The target is a putative pre-16S rRNA nuclease from Campylobacterales, possibly a single domain of it.

Target sequence: MKTLALDIGLKRIGLALCINKTIAMPLDAVIRKNRNQAANEIRKYIKEYDINTLVVGIPIGGSGEDEMCKRIKHFVSLLEFDKEIFFVDESFSSKKAQEFKIANLKKKDGKLDSLAAYLILKDFYGLI

Starting minibinder sequence: QDEEEKARALAYYIFAELLLDRYENGKYDSELAKFAVKQVEALANGEISVKEFKKRVEDYFKKQ

Backbone model:
Amino acid sequence: MKTLALDIGLKRIGLALCINKTIAMPLDAVIRKNRNQAANEIRKYIKEYDINTLVVGIPIGGSGEDEMCKRIKHFVSLLEFDKEIFFVDESFSSKKAQEFKIANLKKKDGKLDSLAAYLILKDFYGLI
Amino acid sequence: QDEEEKARALAYYIFAELLLDRYENGKYDSELAKFAVKQVEALANGEISVKEFKKRVEDYFKKQ
Repeated sequence: MKTLALDIGLKRIGLALCINKTIAMPLDAVIRKNRNQAANEIRKYIKEYDINTLVVGIPIGGSGEDEMCKRIKHFVSLLEFDKEIFFVDESFSSKKAQEFKIANLKKKDGKLDSLAAYLILKDFYGLI
Repeated sequence: QDEEEKARALAYYIFAELLLDRYENGKYDSELAKFAVKQVEALANGEISVKEFKKRVEDYFKKQ
């Protein structure tokens, strides 16, 4: 069983993988040039890792942000993923990822976005 | 919880910390990700022991 977490931003998409609900790891982020290019790259990850579940961060507890939540859900629809999709509040995970900023200074390469996705998985599955 | 489950959980935890360290230092790539998936699945499916899992992880990071 493999789960892909997505932290979908305007310029970058953070990615993380969880294997058998036991170990989570960040993956290289996708840099968004356009929606179709980004969706294609994520579909390749889904196929390569045989992903069974998506966990997608949304910016406020549930669906508080109308515009951003709509953009995120629309992008997820482009993935054509027909298995289980969970939308989760990413506010805590995003704040926690920012604490890594002091230790890691490369903001534009998507590392912080993938750390946020990684923390989403740790919280979602109760990992240490 | 028996001692084997605790040993497996600790081995997963240590491996996850090694992967995160490589990510933070810019030494994480798709080859490492594929290696990680293979080892975790082998351990979870009972194809290798915790001892063998630890050895494979140690050998991989020594060659880096």

All the structures and binding effects described here were predicted by computation, and none was measured.

## Variant 1: E24D and K34S

In this binder, E24D and K34S together were predicted to leave binding about the same. On the binder's first helix, E24 had rested against target F100. The shorter D24 kept that contact, reached K101 and hydrogen-bonded to the backbone of K101 and I102. On the second helix, S34 gave up the lysine's salt bridge to target E48. Gain and loss may have cancelled, or neither may have mattered much. The starting design remained the incumbent, the best design so far.

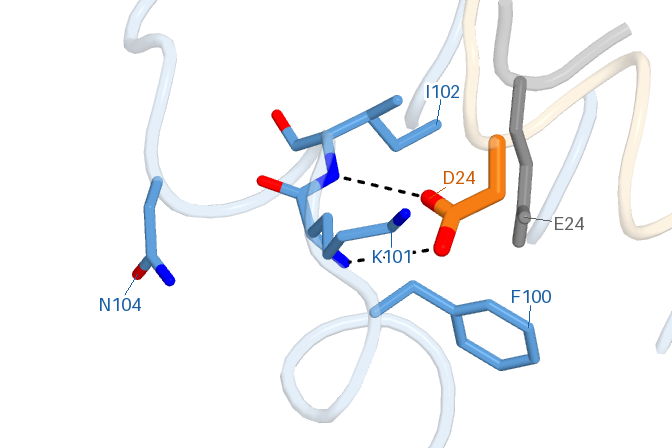
E24D beside target F100, K101 and I102, with the old side chain in gray, the new one in orange and target residues in blue. In every panel, a dashed line is a polar contact in that particular model; the text goes by what most predictions agree on, which may be fewer bonds.

## Variant 2: E41D

With E41D, predicted binding came out about equal to the incumbent's. Aspartate, though shorter, preserved this second-helix position's salt bridge to target K2 and added a hydrogen bond to target N20. Either acid could apparently reach the lysine, and the extra bond brought no clear benefit. E41 stayed.

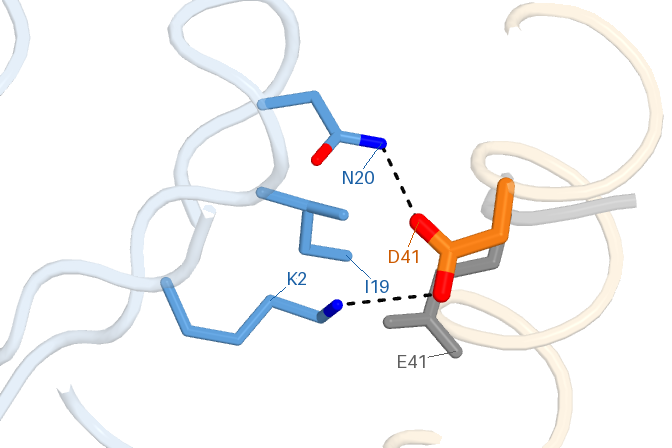
E41D with target K2, I19 and N20.

## Variant 3: L19F

L19F likely made a poorer binder than the incumbent. The first-helix leucine had leaned on target M25, and phenylalanine extended the contact to P26. Meanwhile, binder Y28 lost its hydrogen bond to the backbone of that same proline. The rigid ring may have crowded a spot that suited leucine, and the mutation was dropped.

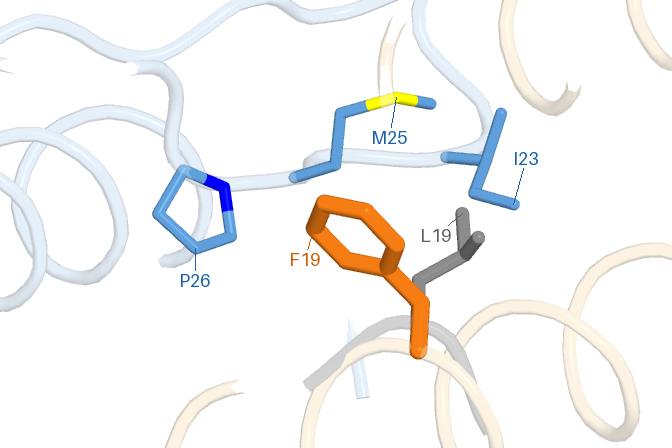
L19F with target I23, M25 and P26.

## Variant 4: V37I

V37I improved predicted affinity for the target. From the middle of the second helix, valine had touched target I19 and Y49. Isoleucine kept both and also reached K2 and L17. Its extra carbon plausibly filled spare room on this largely hydrophobic patch while preserving valine's branched shape.

Binder Y28 lost its hydrogen bond to target P26 here too, so that bond was evidently dispensable. This variant became the incumbent.

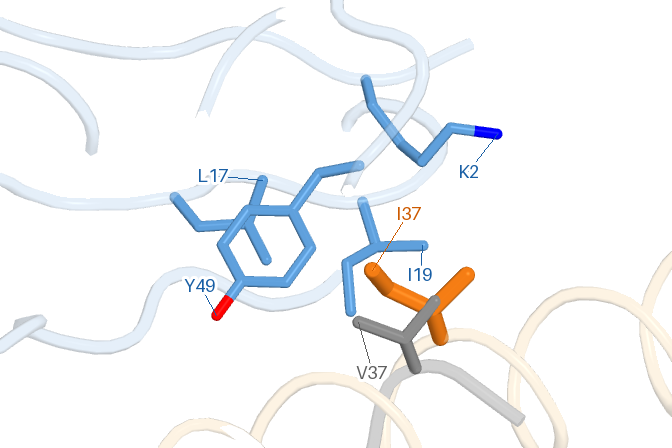
V37I with target K2, L17, I19 and Y49.

## Variant 5: Y23F and A44Q

Predicted affinity after Y23F and A44Q stood above the incumbent's. Near the end of the first helix, F23 retained the tyrosine's contacts with target P26, K111, S114 and L115, along with its backbone hydrogen bond to K111, and added L27. On the second helix, A44 had only grazed target N20, whereas Q44 lay against it and formed a hydrogen bond.

Removing a hydroxyl among nonpolar neighbors and pairing two amides both make chemical sense, but the credit could not be divided. Both mutations were carried forward.

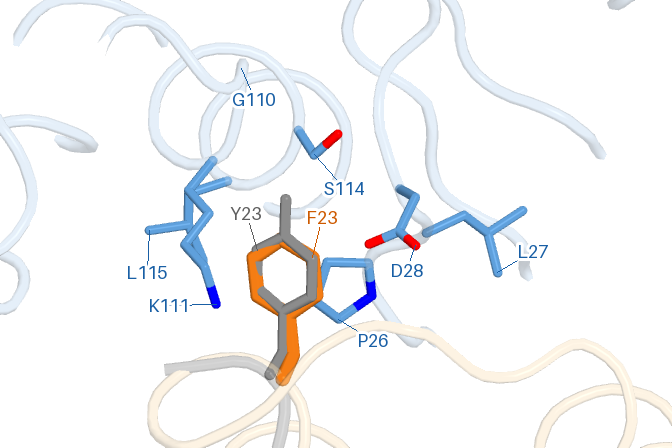
Y23F with target P26, L27, K111, S114 and L115.

## Variant 6: I37Y

Per the model, I37Y probably impaired recognition of the target severely. Tyrosine still touched target K2 and I19 but lost L17 and Y49. After the gain from valine to isoleucine, this suggested a size or shape limit: the patch welcomed a slightly larger aliphatic group but could not seat a long, flat ring. I37 was retained.

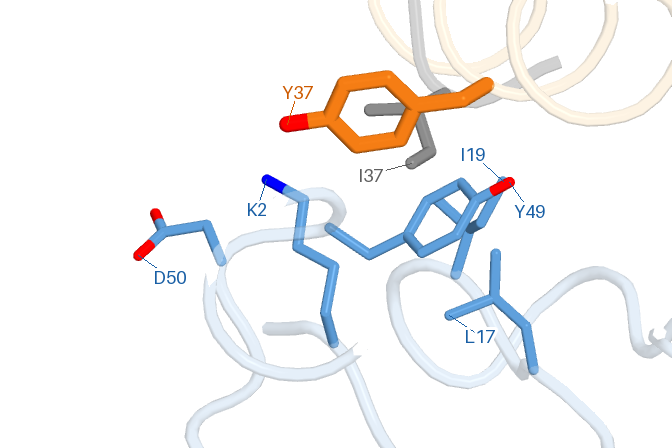
I37Y with target K2, L17, I19 and Y49.

## Variant 7: A33V

In this binder, A33V made no real difference to predicted binding. Early in the second helix, alanine had contacted target M25 and Y49, and valine added L27. Binder F23 lost its own contact with target L27, however, so the larger side chain may simply have redistributed the packing. The incumbent kept its alanine.

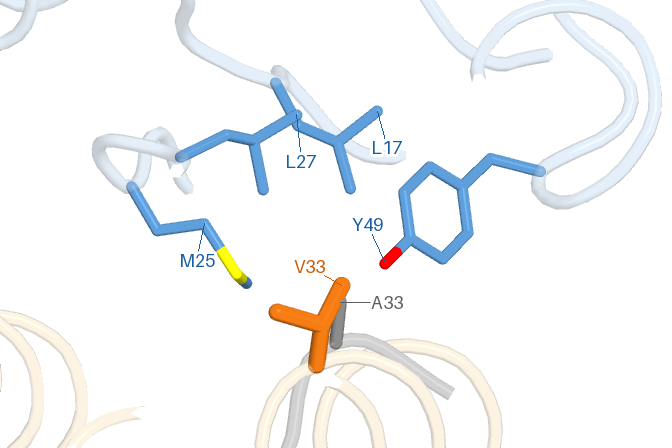
A33V with target M25, L27 and Y49.

## Variant 8: F15M

With F15M, computed binding came out weaker than the incumbent's. Both side chains met target I23 from the first helix, and the only contact lost was between binder L32 and target M25. That offered little explanation, although a broad, rigid ring might cover I23 or support the binder's own fold better than flexible methionine. F15 stayed.

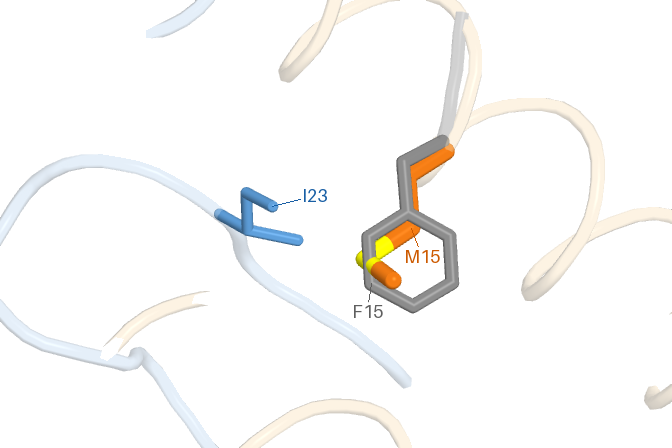
F15M with target I23.

## Variant 9: E24A and A33F

E24A and A33F likely made a far poorer binder than the incumbent. Binder E24, which now lay against target K101, became an alanine that only brushed L105. F33 touched target M25, L27 and Y49, just as valine had, and binder F23 again lost L27.

Such similar contacts did not explain so different a result. The ring may have been too bulky, or losing the acid at 24 may have been costly, but neither mutation was tested alone. Both were discarded.

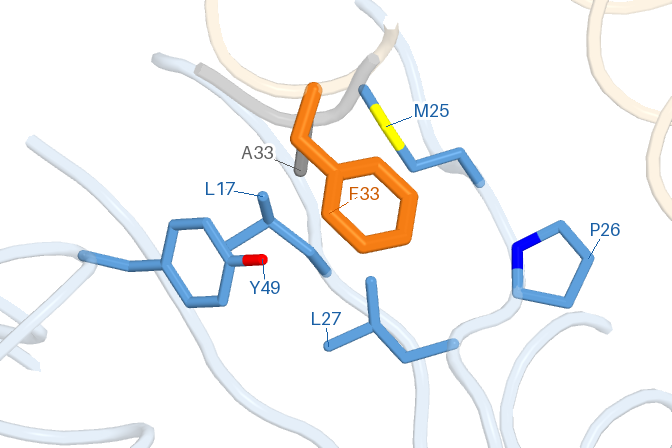
A33F with target M25, L27 and Y49.

## Variant 10: Y12L

Y12L left predicted affinity essentially as it was. The first-helix tyrosine had covered target T22 and I23, while leucine made only glancing contact with I23. Giving up that packing at no evident cost suggested that the ring contributed little. With nothing gained, Y12 remained.

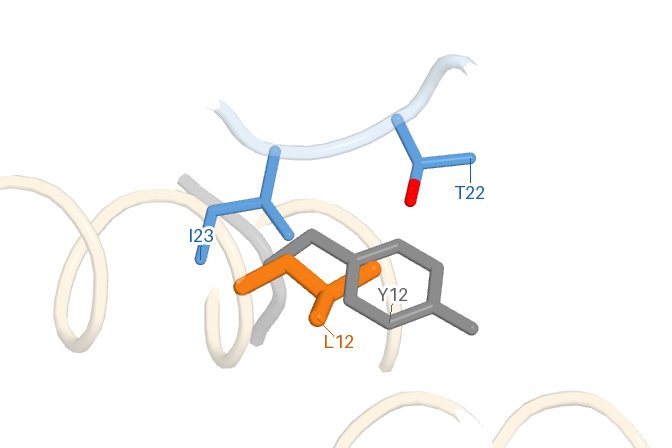
Y12L with target T22 and I23.

## Variant 11: F23K

Predicted affinity after F23K stood far below the incumbent's. Phenylalanine had nestled among target P26, L27, K111, S114 and L115. With lysine, the binder could no longer be placed reliably on the target, so there were no new contacts to interpret. Since tyrosine and phenylalanine had both fitted, the site probably favored an aromatic ring over a flexible, positively charged chain, particularly beside target K111. The mutation was rejected.

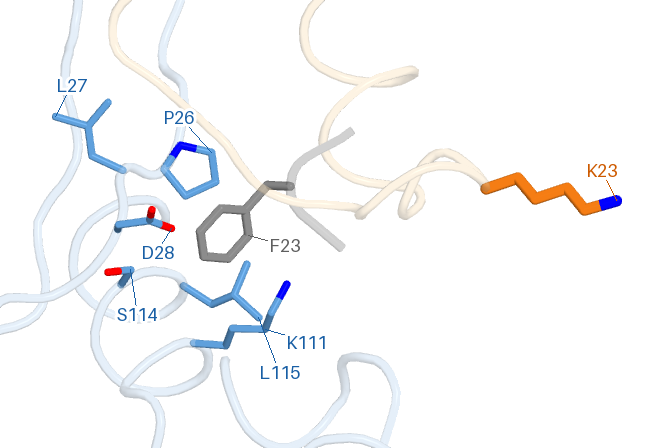
F23K, laid onto the earlier design's pose, with target P26, L27, K111, S114 and L115.

## Variant 12: Y28I

Per the model, Y28I probably enhanced recognition of the target. In the loop between the binder's helices, Y28 had by now settled against target L27 and D28, with a hydrogen bond to Y49. Isoleucine exchanged all of this for contact with target M25, which binder L32 and A33 ceased to touch. Binder K27 picked up target D28, and binder K34 reached target Y49.

A compact hydrophobic group against methionine may have let the loop settle more comfortably, enough to outweigh the lost hydrogen bond. This variant took over as the incumbent.

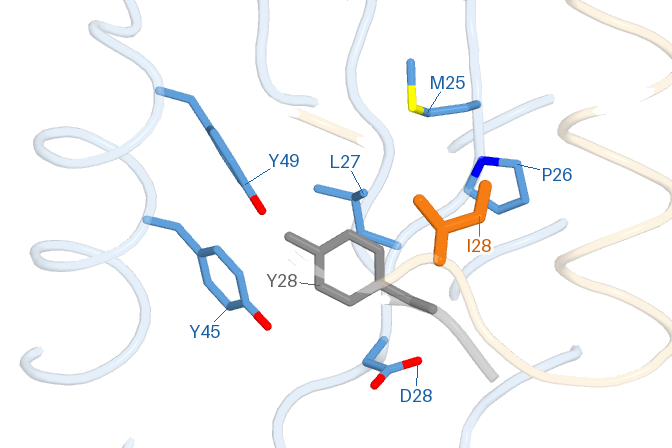
Y28I with target M25, L27, D28 and Y49.

## Variant 13: Y12D and E24N

In this binder, Y12D and E24N together sharply reduced predicted binding. In the incumbent, Y12 lay over target T22 and I23, and E24 touched target I102. The variant yielded no trustworthy bound structure. Placing a charge beside hydrophobic I23 could have been costly, as could removing the charge at 24, and aspartate and asparagine are both poor helix formers. The cause remained unresolved, and neither mutation was kept.

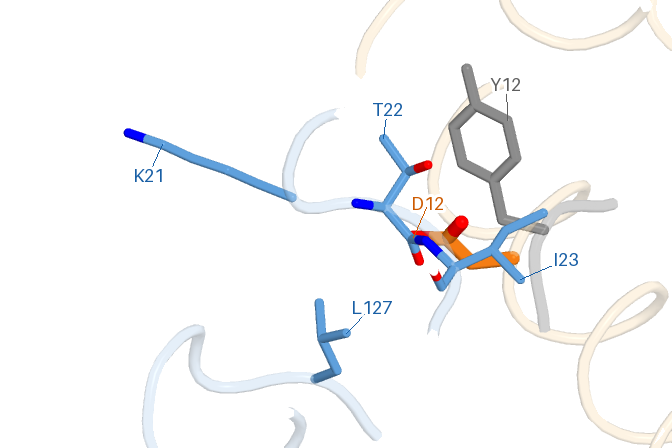
Y12D, laid onto the earlier design's pose, with target K21, T22 and I23.

## Variant 14: Y12L

With Y12L, now on the background containing I28, predicted binding came out about equal to the incumbent's. Leucine only skimmed target T22 and I23, where tyrosine had made fuller contact, while binder A16 and A36 picked up target I23 and M25, respectively. The repeat strengthened the inference that position 12 did not need an aromatic ring. The incumbent was unchanged.

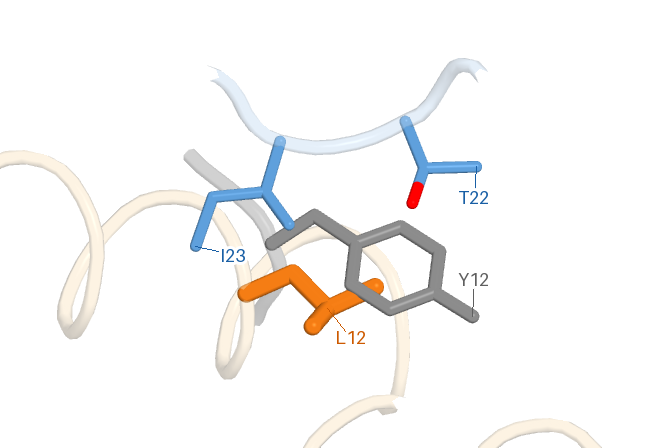
Y12L with target T22 and I23.

## Variant 15: A36V

A36V likely made a much poorer binder than the incumbent. The second-helix alanine had sat just within reach of target I19 and M25, and valine pressed more fully against M25. What looked like spare room may have been necessary clearance, with the branched side chain nudging the helix or its neighbors out of place. The contacts alone did not account for so large a loss. A36 stayed.

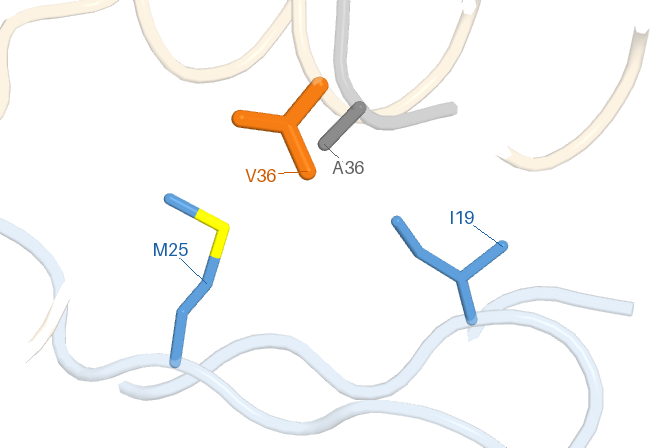
A36V with target I19 and M25.

## Variant 16: N25Q and S30K

N25Q and S30K together weakened predicted affinity. At the end of the first helix, N25 had no lasting target contact, and Q25 merely grazed target K111. At the start of the second, S30 had lightly touched target E48 and Y49, and K30 lay against E48 without forming a salt bridge.

Elsewhere, binder F23 lost its backbone hydrogen bond to target K111 and its contact with L27, and binder L20 lost target F100. Changes flanking the loop may have unsettled the first helix's grip, though neither could be blamed individually. Both were dropped.

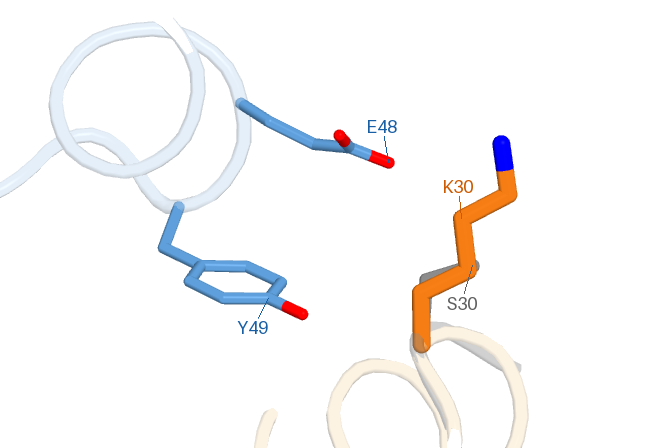
S30K with target E48 and Y49.

## Variant 17: Q44H

Predicted affinity after Q44H stood level with the incumbent's. Histidine kept the contact with target N20 but lacked glutamine's hydrogen bond. That bond therefore seemed to matter little, although this did not reveal whether contact with N20 had contributed to the earlier gain. Q44 was retained.

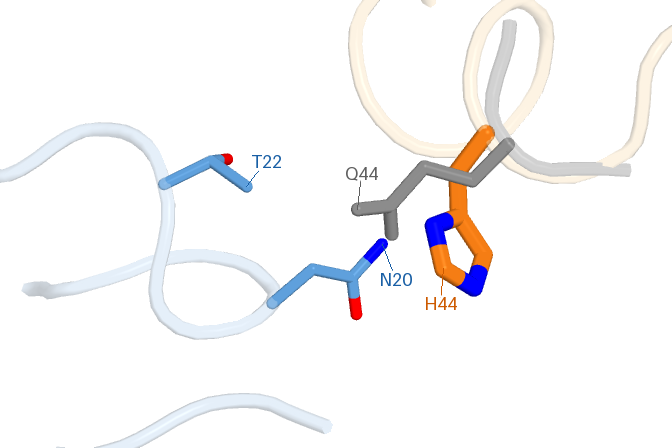
Q44H with target N20 and T22.

## Variant 18: A36Y

Per the model, A36Y probably did serious damage to recognition of the target. Where alanine had fitted with only light contact to target I19 and M25, tyrosine left the binder without a dependable position on the target. Together with the valine result, this pointed to a space too tight for larger side chains. The mutation was discarded.

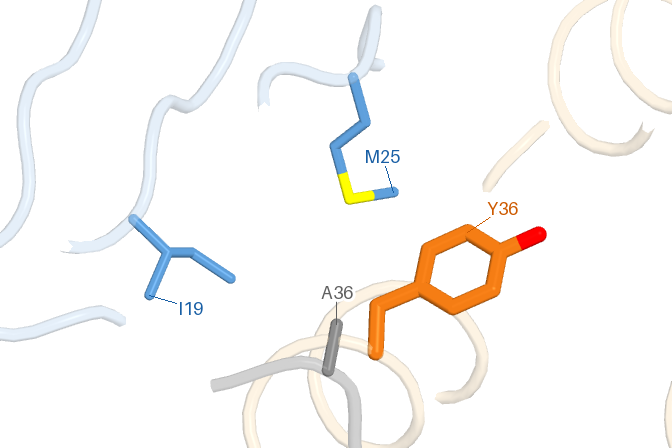
A36Y with target I19 and M25.

## Variant 19: K34P

In this binder, K34P reduced predicted binding. Lysine had lain against target E48 and Y49 and formed a salt bridge with E48, whereas proline kept only Y49. The earlier variant containing K34S had lost the same bridge without an overall penalty, albeit alongside E24D. Proline's effect on the second helix may therefore have mattered too, since it restricts the backbone and cannot donate a helical hydrogen bond. K34 stayed.

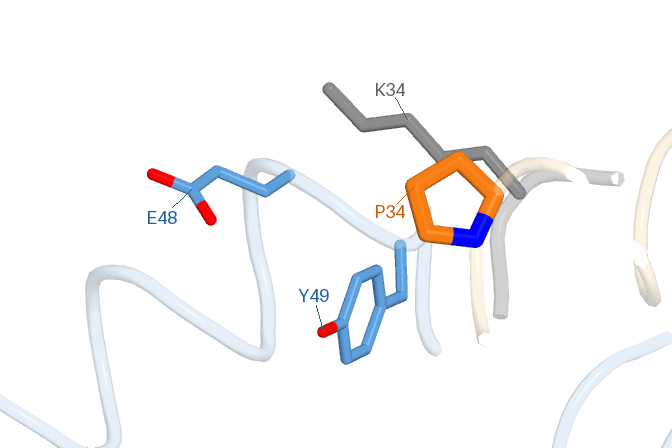
K34P with target E48 and Y49.

## The best design

The best design was variant 12, which carried Y23F, Y28I, V37I and A44Q. It was predicted to bind far better than the starting design, with a confidently modelled interface.

Final sequence: QDEEEKARALAYYIFAELLLDRFENGKIDSELAKFAIKQVEALQNGEISVKEFKKRVEDYFKKQ

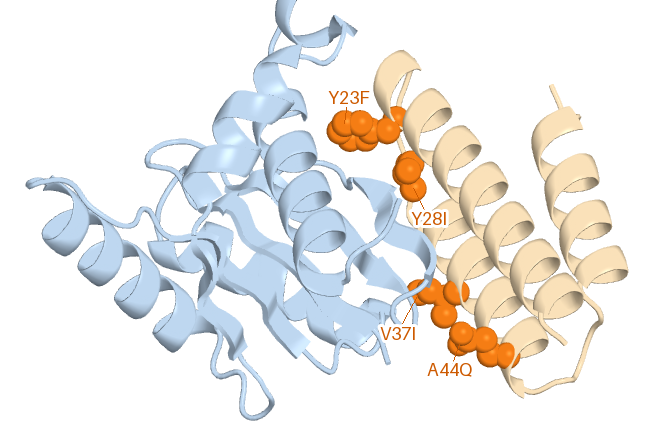
The whole final complex, with the target in pale blue, the binder in pale orange and side chains that differ from the start as orange spheres.

## What this target wants

The predictions favor well-fitted hydrophobic side chains along the target's strand residues from L17 to P26 and the neighboring helices. Binder position 23 suits an aromatic ring among target P26, L27, K111, S114 and L115, and position 37 suits isoleucine against target K2, L17, I19 and Y49. Around target M25, the preferences are isoleucine at binder position 28, leucine at 19 and a small alanine at 36, while phenylalanine at 15 is favored over methionine against target I23. Binder Y13, L20 and V40 also formed part of the interface but were never varied.

The polar contacts appear more forgiving. Either acid at binder position 41 can pair with target K2, glutamine or histidine at 44 can meet target N20, and lysine at 34 pairs with target E48 but may not be essential. Position 12 also tolerates leucine, and 33 valine. An acid at 24 is the cautious choice, since both variants lacking one were predicted to bind far worse, though each carried a second mutation.

The predictions argue against lysine at 23, proline at 34, added bulk at 36, and aromatic rings at 19 or 37. An extra contact or hydrogen bond did not reliably improve modelled binding, so they favor choosing each side chain to fit the space available.